A binder for this site on an SH3 domain-containing protein faces a mixed chemical problem. The surface combines an exposed strand edge, small nonpolar patches and charged side chains of both signs, and any polar group that is covered gives up water and needs a new partner.

The target sequence is: MSTMYEDVDIENPDGVSGDGNDICDGLIGVVVNCLSLNIREKASVDSDVIAEAKALDELKIDMVNSNDDWYAVCTVAGIEGFCMKKFIAVRK

The starting design, a 73-residue minibinder, is: SLHVAYLMDDDAREFFMRIIYSLRNMKNGKEEDGVSHRDEFRRIAIIKLRAFLRSRGYSERIVNMAIRAVRQQ

Modelled complex:
């Protein structure tokens, strides 16, 4: 039953991050232009849908693994996958 | 018109405007990986916007103005 964890918008887990040159602190995307958005295993429309984000959810964005059309994202629940960029507005 | 946005701080204005622009861009149906349902999006957005603005201490007048703007989209 997923209502105990996945429906709460738990604040982003604060890990102390001191590795790499990634600019991952504060790179957050917001789900826009849709009620529901597929999160896929790979950056391809042929890849399996492994999770779903809802309107105005915040997702952590991994720009290193993103490409021209897909953001690599991580959900609050810790699911890593790919979303089409057209449905994500990046917050600064 | 979106005059209430001038009464919001930068964070609130950004959240509010993303709701407005989403509604303006949205068509019902499925567009690639995004499923769109304008009426349901509006309903959820109103709930989230009201909670957000109240948590930031905005007056009910401003909250109601923002909600009215979203309903008109």
């Amino acid at each position: 039953m997923s209502t105990m964890y996945e429906d709460v918008d738990i604040e982003n887990p604060d890990g102390v991050s001191g590795d790499g040159n990634d600019i991952c602190d504060g790179l957050i995307g917001v789900v826009v232009n849709c009620l529901s958005l597929n999160i896929r295993e790979k950056a391809s429309v042929d890849s399996d849908v492994i999770a779903e984000a809802k309107a105005l959810d915040e997702l952590k964005i991994d720009m290193v693994n993103s490409n021209d059309d897909w953001y690599a994202v991580c959900t609050v629940a810790g699911i890593e996958g790919f979303c089409m960029k057209k449905f994500i507005a990046v917050r600064k | 018109s979106l005059h209430v946005a001038y009464l919001m701080d930068d964070d609130a204005r950004e959240f509010f405007m993303r709701i407005i622009y989403s509604l303006r861009n949205m068509k019902n149906g499925k567009e690639e990986d995004g499923v769109s349902h304008r009426d349901e999006f509006r309903r959820i957005a109103i709930i989230k916007l009201r909670a957000f603005l109240r948590s930031r201490g905005y007056s009910e007048r401003i909250v109601n103005m923002a909600i009215r703007a979203v309903r008109q989209q």

All structures and binding outcomes described here come from computation, not experiment. Each variant is made from the best design so far and compared with it, and its replacements are carried forward only if it ranks higher.

M26I leaves predicted binding about the same, so methionine stays. Either side chain at this binder loop position rests against target N33 and C34, which suggests that the patch accepts both flexible and branched aliphatic groups.

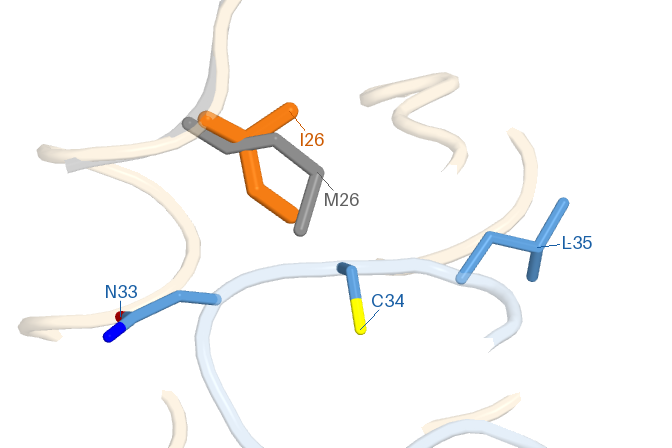
M26I is shown with target N33, C34 and L35, with the old side chain gray, the new one orange and target residues blue. In every panel, a dashed line is a polar contact in that particular model; some don't hold up in repeat predictions, and the text doesn't count them.

E31D/V35K is predicted to bind more weakly. The shorter aspartate in the binder's first strand loses the salt bridge to target K86, while position 35, in the second strand, loses its backbone hydrogen bonds to target L35 and S36. Binder R18, E32 and S36 also give up contacts. Disturbed strand pairing is a plausible cause, although the two replacements cannot be separated.

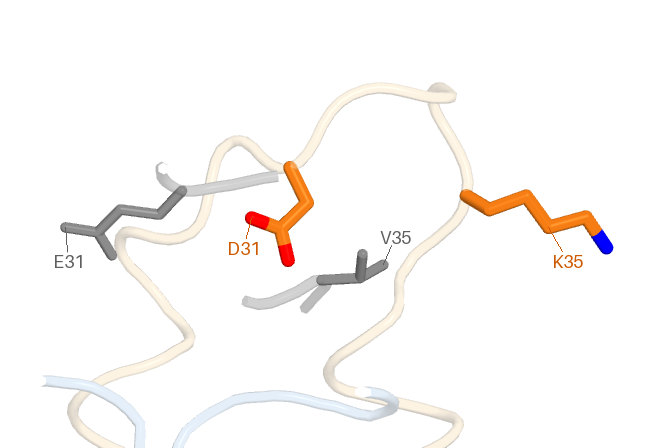
E31D and V35K are shown with the old binder laid onto the new pose.

S22R/F41Y is expected to be a much weaker binder. Beforehand, S22 in binder helix 2 hydrogen-bonds to the backbone of target N33, and F41 in helix 3 lies against target C34, A55 and L56. The variant cannot be placed reliably, so crowding by arginine or an unsatisfied tyrosine hydroxyl remains conjecture.

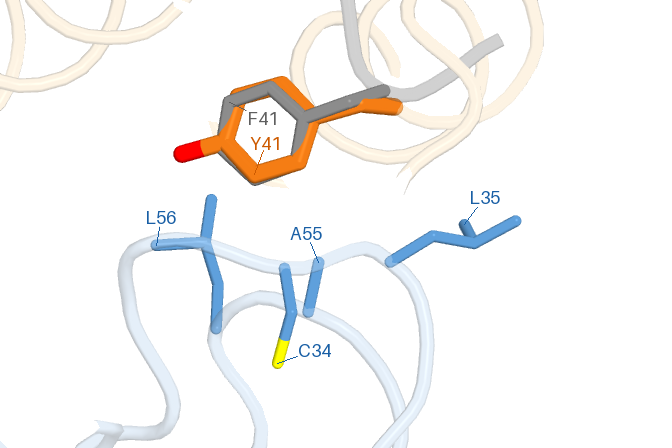
F41Y is shown with target C34, L35, A55 and L56.

With S22T/N25H, predicted binding is weaker. Threonine still touches target N33 but lacks serine's hydrogen bond to its backbone. Further along helix 2, N25 only grazes that same residue, and histidine finds no lasting partner. Binder F41 also loses target C34, so the cost may be both polar and nonpolar.

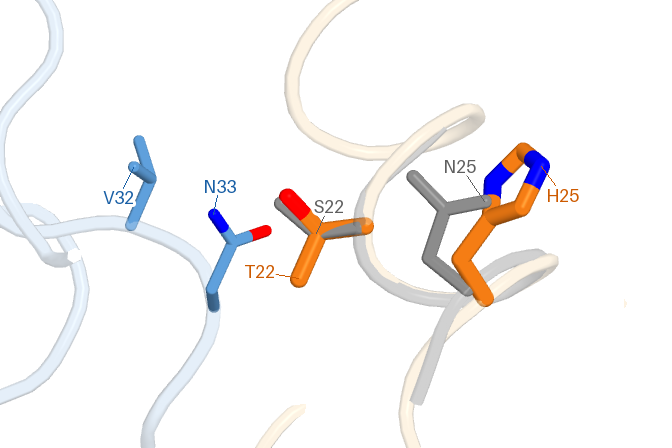
S22T and N25H are shown near target V32 and N33, with the old binder laid onto the new pose.

The M26G/E32L variant is predicted to bind far more weakly. Both replacements fall in binder loops, where M26 covers target N33 and C34, and E32 touches target M84 and pairs with K86. No dependable bound arrangement emerges. Glycine removes packing surface and loosens the backbone, leucine removes a charge, and either could contribute.

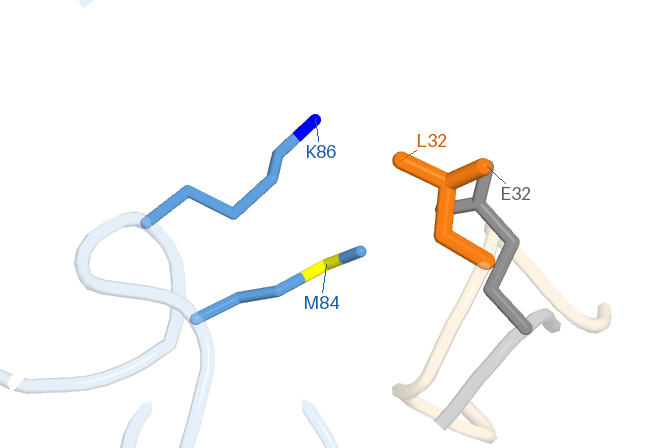
E32L is shown with target M84 and K86.

K48L alone gives a weaker predicted binder. From helix 3, lysine hydrogen-bonds to the backbone of target A55, lies along L56 and forms a salt bridge with D57. Leucine preserves only the L56 contact, and binder F41 loses its contact with target C34. The charged tip of lysine therefore appears to supply something that a hydrocarbon cannot.

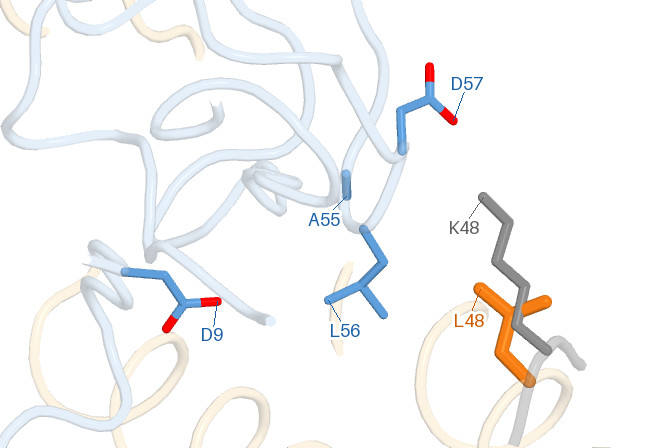
K48L is shown with target D9, A55, L56 and D57.

For N25Y/M26F, the expectation is much weaker binding. Binder N25 originally skims target N33, while M26 rests on target N33 and C34. Adjacent aromatic rings at the end of helix 2 may be too bulky for this target loop, but the variant's placement is too uncertain to show it.

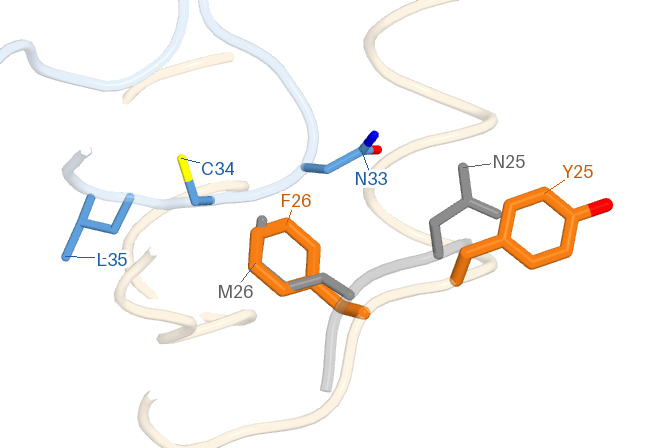
N25Y and M26F are shown with target N33, C34 and L35.

D33N/V35I is predicted to bind more weakly. In its loop, binder D33 hydrogen-bonds to target N38, touches M84 and forms a salt bridge with R40. In the variant the binder shifts, neither replaced residue holds a steady contact, and the strand pairing with target L35 and S36 disappears. Binder R18 and E32 lose contacts too, although N25 gains one with target N33. Removing the charge opposite R40 may be responsible, but this pair does not isolate it.

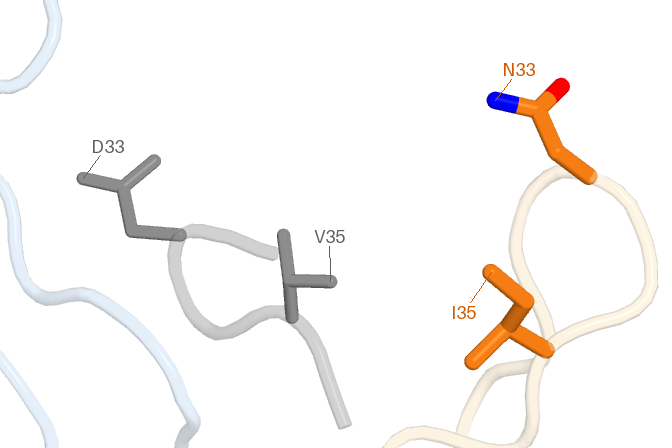
D33N and V35I are shown with the old binder superposed on the new pose.

G34A is predicted to bind more tightly and becomes the best design so far. Glycine in the binder's second strand only brushes target C34, S36, L37 and F87, whereas alanine settles against C34 and F87. Binder E31 also reaches target F87, while D33 loses a hydrogen bond to target N38 but keeps their backbone pairing. The methyl group probably fills a small hollow, and it may also restrain the strand.

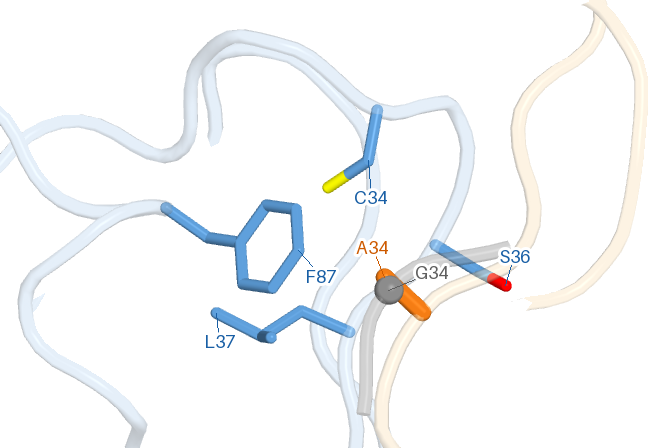
G34A is shown with target C34, S36, L37 and F87.

Y21E/I44V, added to G34A, is expected to be a stronger binder and is carried forward. Position 21 in helix 2 has only glancing contact with target N33 before and after. In helix 3, valine keeps a faint contact with target L35 but not A55. Binder S22 and S36 each lose a hydrogen bond to target N33, so the contacts do not explain the gain.

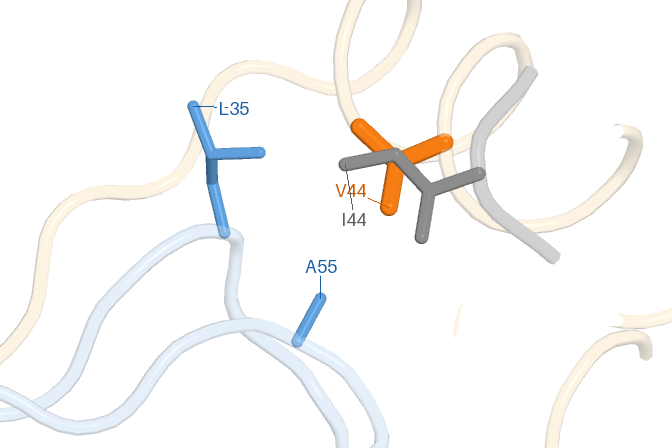
I44V is shown with target L35 and A55.

E14D makes no appreciable difference to predicted binding and is not kept. Shortening this helix 2 side chain removes a hydrogen bond to the backbone of target K92, while binder S22 regains one to target N33. The changes may offset each other, or the bond to the target's terminus may be worth little.

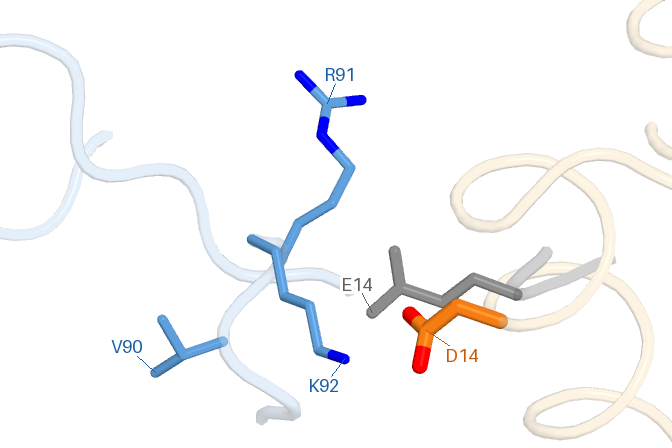
E14D is shown with target V90, R91 and K92.

M8N/R61T is expected to bind about as well as the best design so far, which stays in place. Neither the loop position 8 nor the helix 4 position 61 of the binder steadily engages the target, before or after replacement.

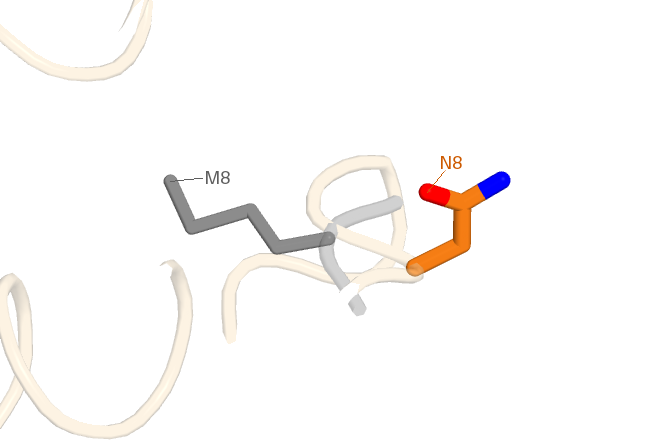
M8N is shown with no target residue close enough to draw.

With V35I/S36M, the binder is predicted to bind more tightly, and both second-strand replacements are retained. Isoleucine maintains the backbone hydrogen bonds to target L35 and S36, and methionine lies against target C34, which serine scarcely reaches. Binder S22 recovers a hydrogen bond to target N33, while E31 and E32 lose contact with target F87 and M84, respectively. Added nonpolar cover over C34 is a plausible benefit, though neither replacement is tested alone. Isoleucine is evidently compatible with strand pairing here, which points toward D33N as the difficulty in D33N/V35I.

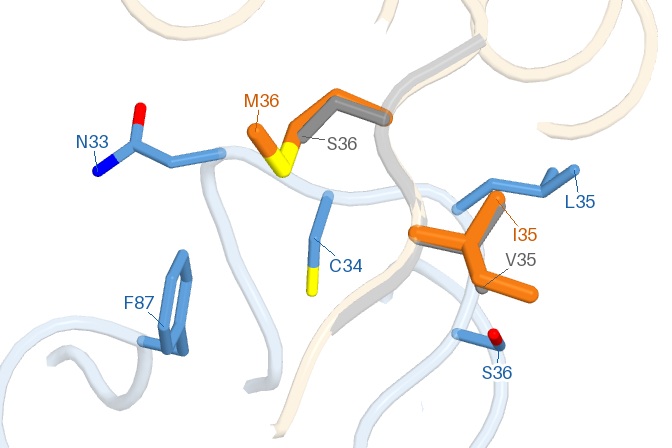
V35I and S36M are shown with target N33, C34, L35, S36 and F87.

D33Y/K48Y is expected to be a far weaker binder. It removes the binder's charged partners for target R40 and D57, along with the lysine that bonds to the backbone of target A55. No trustworthy placement results, but bulky, neutral tyrosine seems a poor substitute for salt bridges.

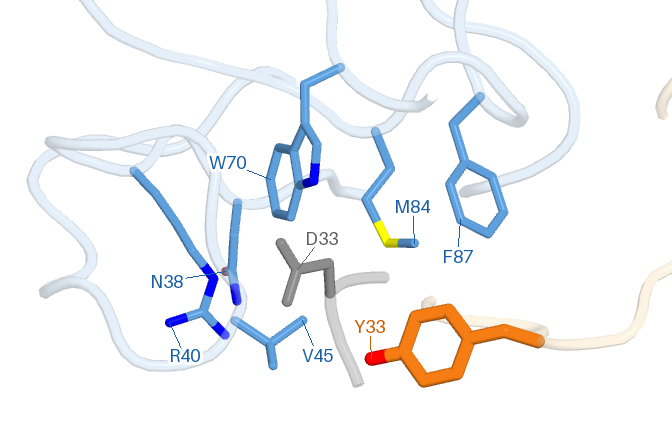
D33Y is shown near target N38, R40, W70 and M84, with the variant laid onto the earlier design's pose.

Much weaker binding is also predicted for S22Y/K48F. Tyrosine leans on target V32 and N33 in place of serine's hydrogen bonds, and phenylalanine meets target L56 without lysine's links to A55 and D57. Binder F15 and I19 lose target L56, and R18 loses target A89. The rings may hold helix 2 away from the surface while also sacrificing polar interactions.

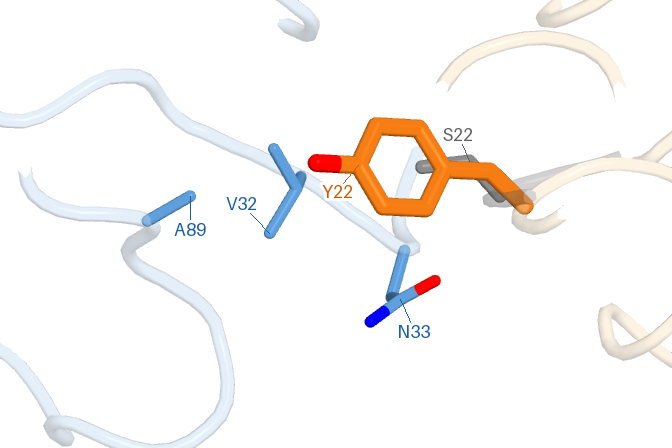
S22Y is shown with target V32, N33 and A89.

V44A leaves expected affinity essentially unchanged, and valine stays. Its marginal contacts with target L35 and A55 vanish, while binder E31 regains target F87. This helix 3 position seems to contribute little directly.

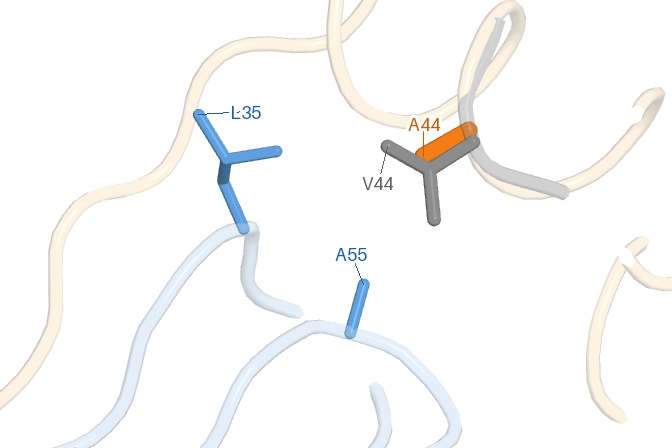
V44A is shown with target L35 and A55.

E40W/F41M is predicted to bind much more weakly. In helix 3, tryptophan touches target L35 as glutamate does, and methionine keeps target A55 and L56 but loses C34. This modest change does not fully explain so large a penalty. Loss of the phenyl ring's fit and the added bulk at position 40 are both candidates.

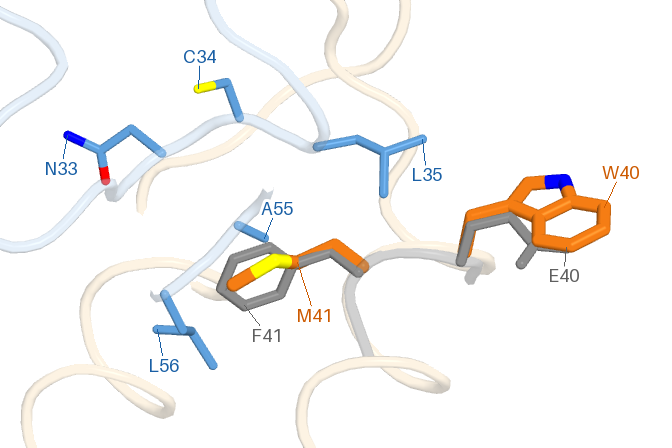
E40W and F41M are shown with target N33, C34, L35, A55 and L56.

M36I is predicted to bind about equally well, so methionine remains in the second strand. Both side chains cover target C34, suggesting that nonpolar character matters more here than exact shape. Binder E31 and I35 gain contacts with target F87 and S36, respectively, while S22 loses a hydrogen bond to target N33.

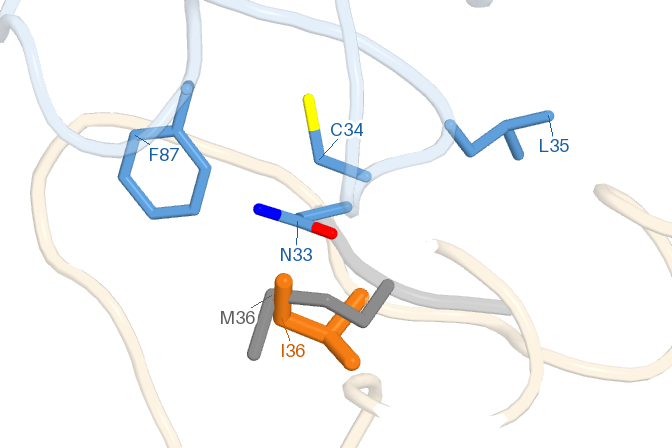
M36I is shown with target N33, C34, L35 and F87.

The best design overall carries Y21E/G34A/V35I/S36M/I44V. It is predicted to bind far more tightly than the start, and its interface is modelled with confidence.

Its sequence is: SLHVAYLMDDDAREFFMRIIESLRNMKNGKEEDAIMHRDEFRRVAIIKLRAFLRSRGYSERIVNMAIRAVRQQ

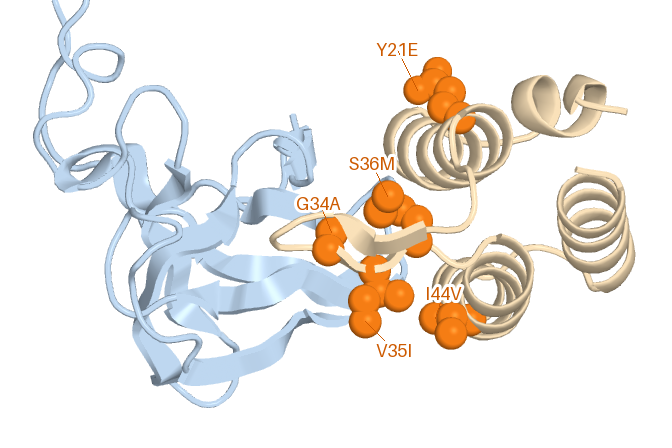
The final complex is shown with the target pale blue, the binder pale orange and side chains that differ from the start as orange spheres.

The predictions favor a binder whose strand pairs with target L35 and S36 through a β-branched residue at position 35. Beside it, they favor alanine at 34 against target C34 and F87, and methionine or isoleucine at 36 over C34. The binder's F15, I19 and F41 gather around target L56, R18 rests on target V32 and A89, and an aliphatic residue at 26 covers target N33 and C34.

The favored polar partners are aspartate at binder position 33 for target R40, lysine at 48 for target D57 and the A55 backbone, glutamate at 31 for target K86, and a small serine at 22 for target N33. Of these, only lysine 48 is tested alone. The predictions disfavor removing those charges, losing the strand pairing, and combinations that put bulkier side chains at binder positions 22, 25, 26 or 40 or replace F41.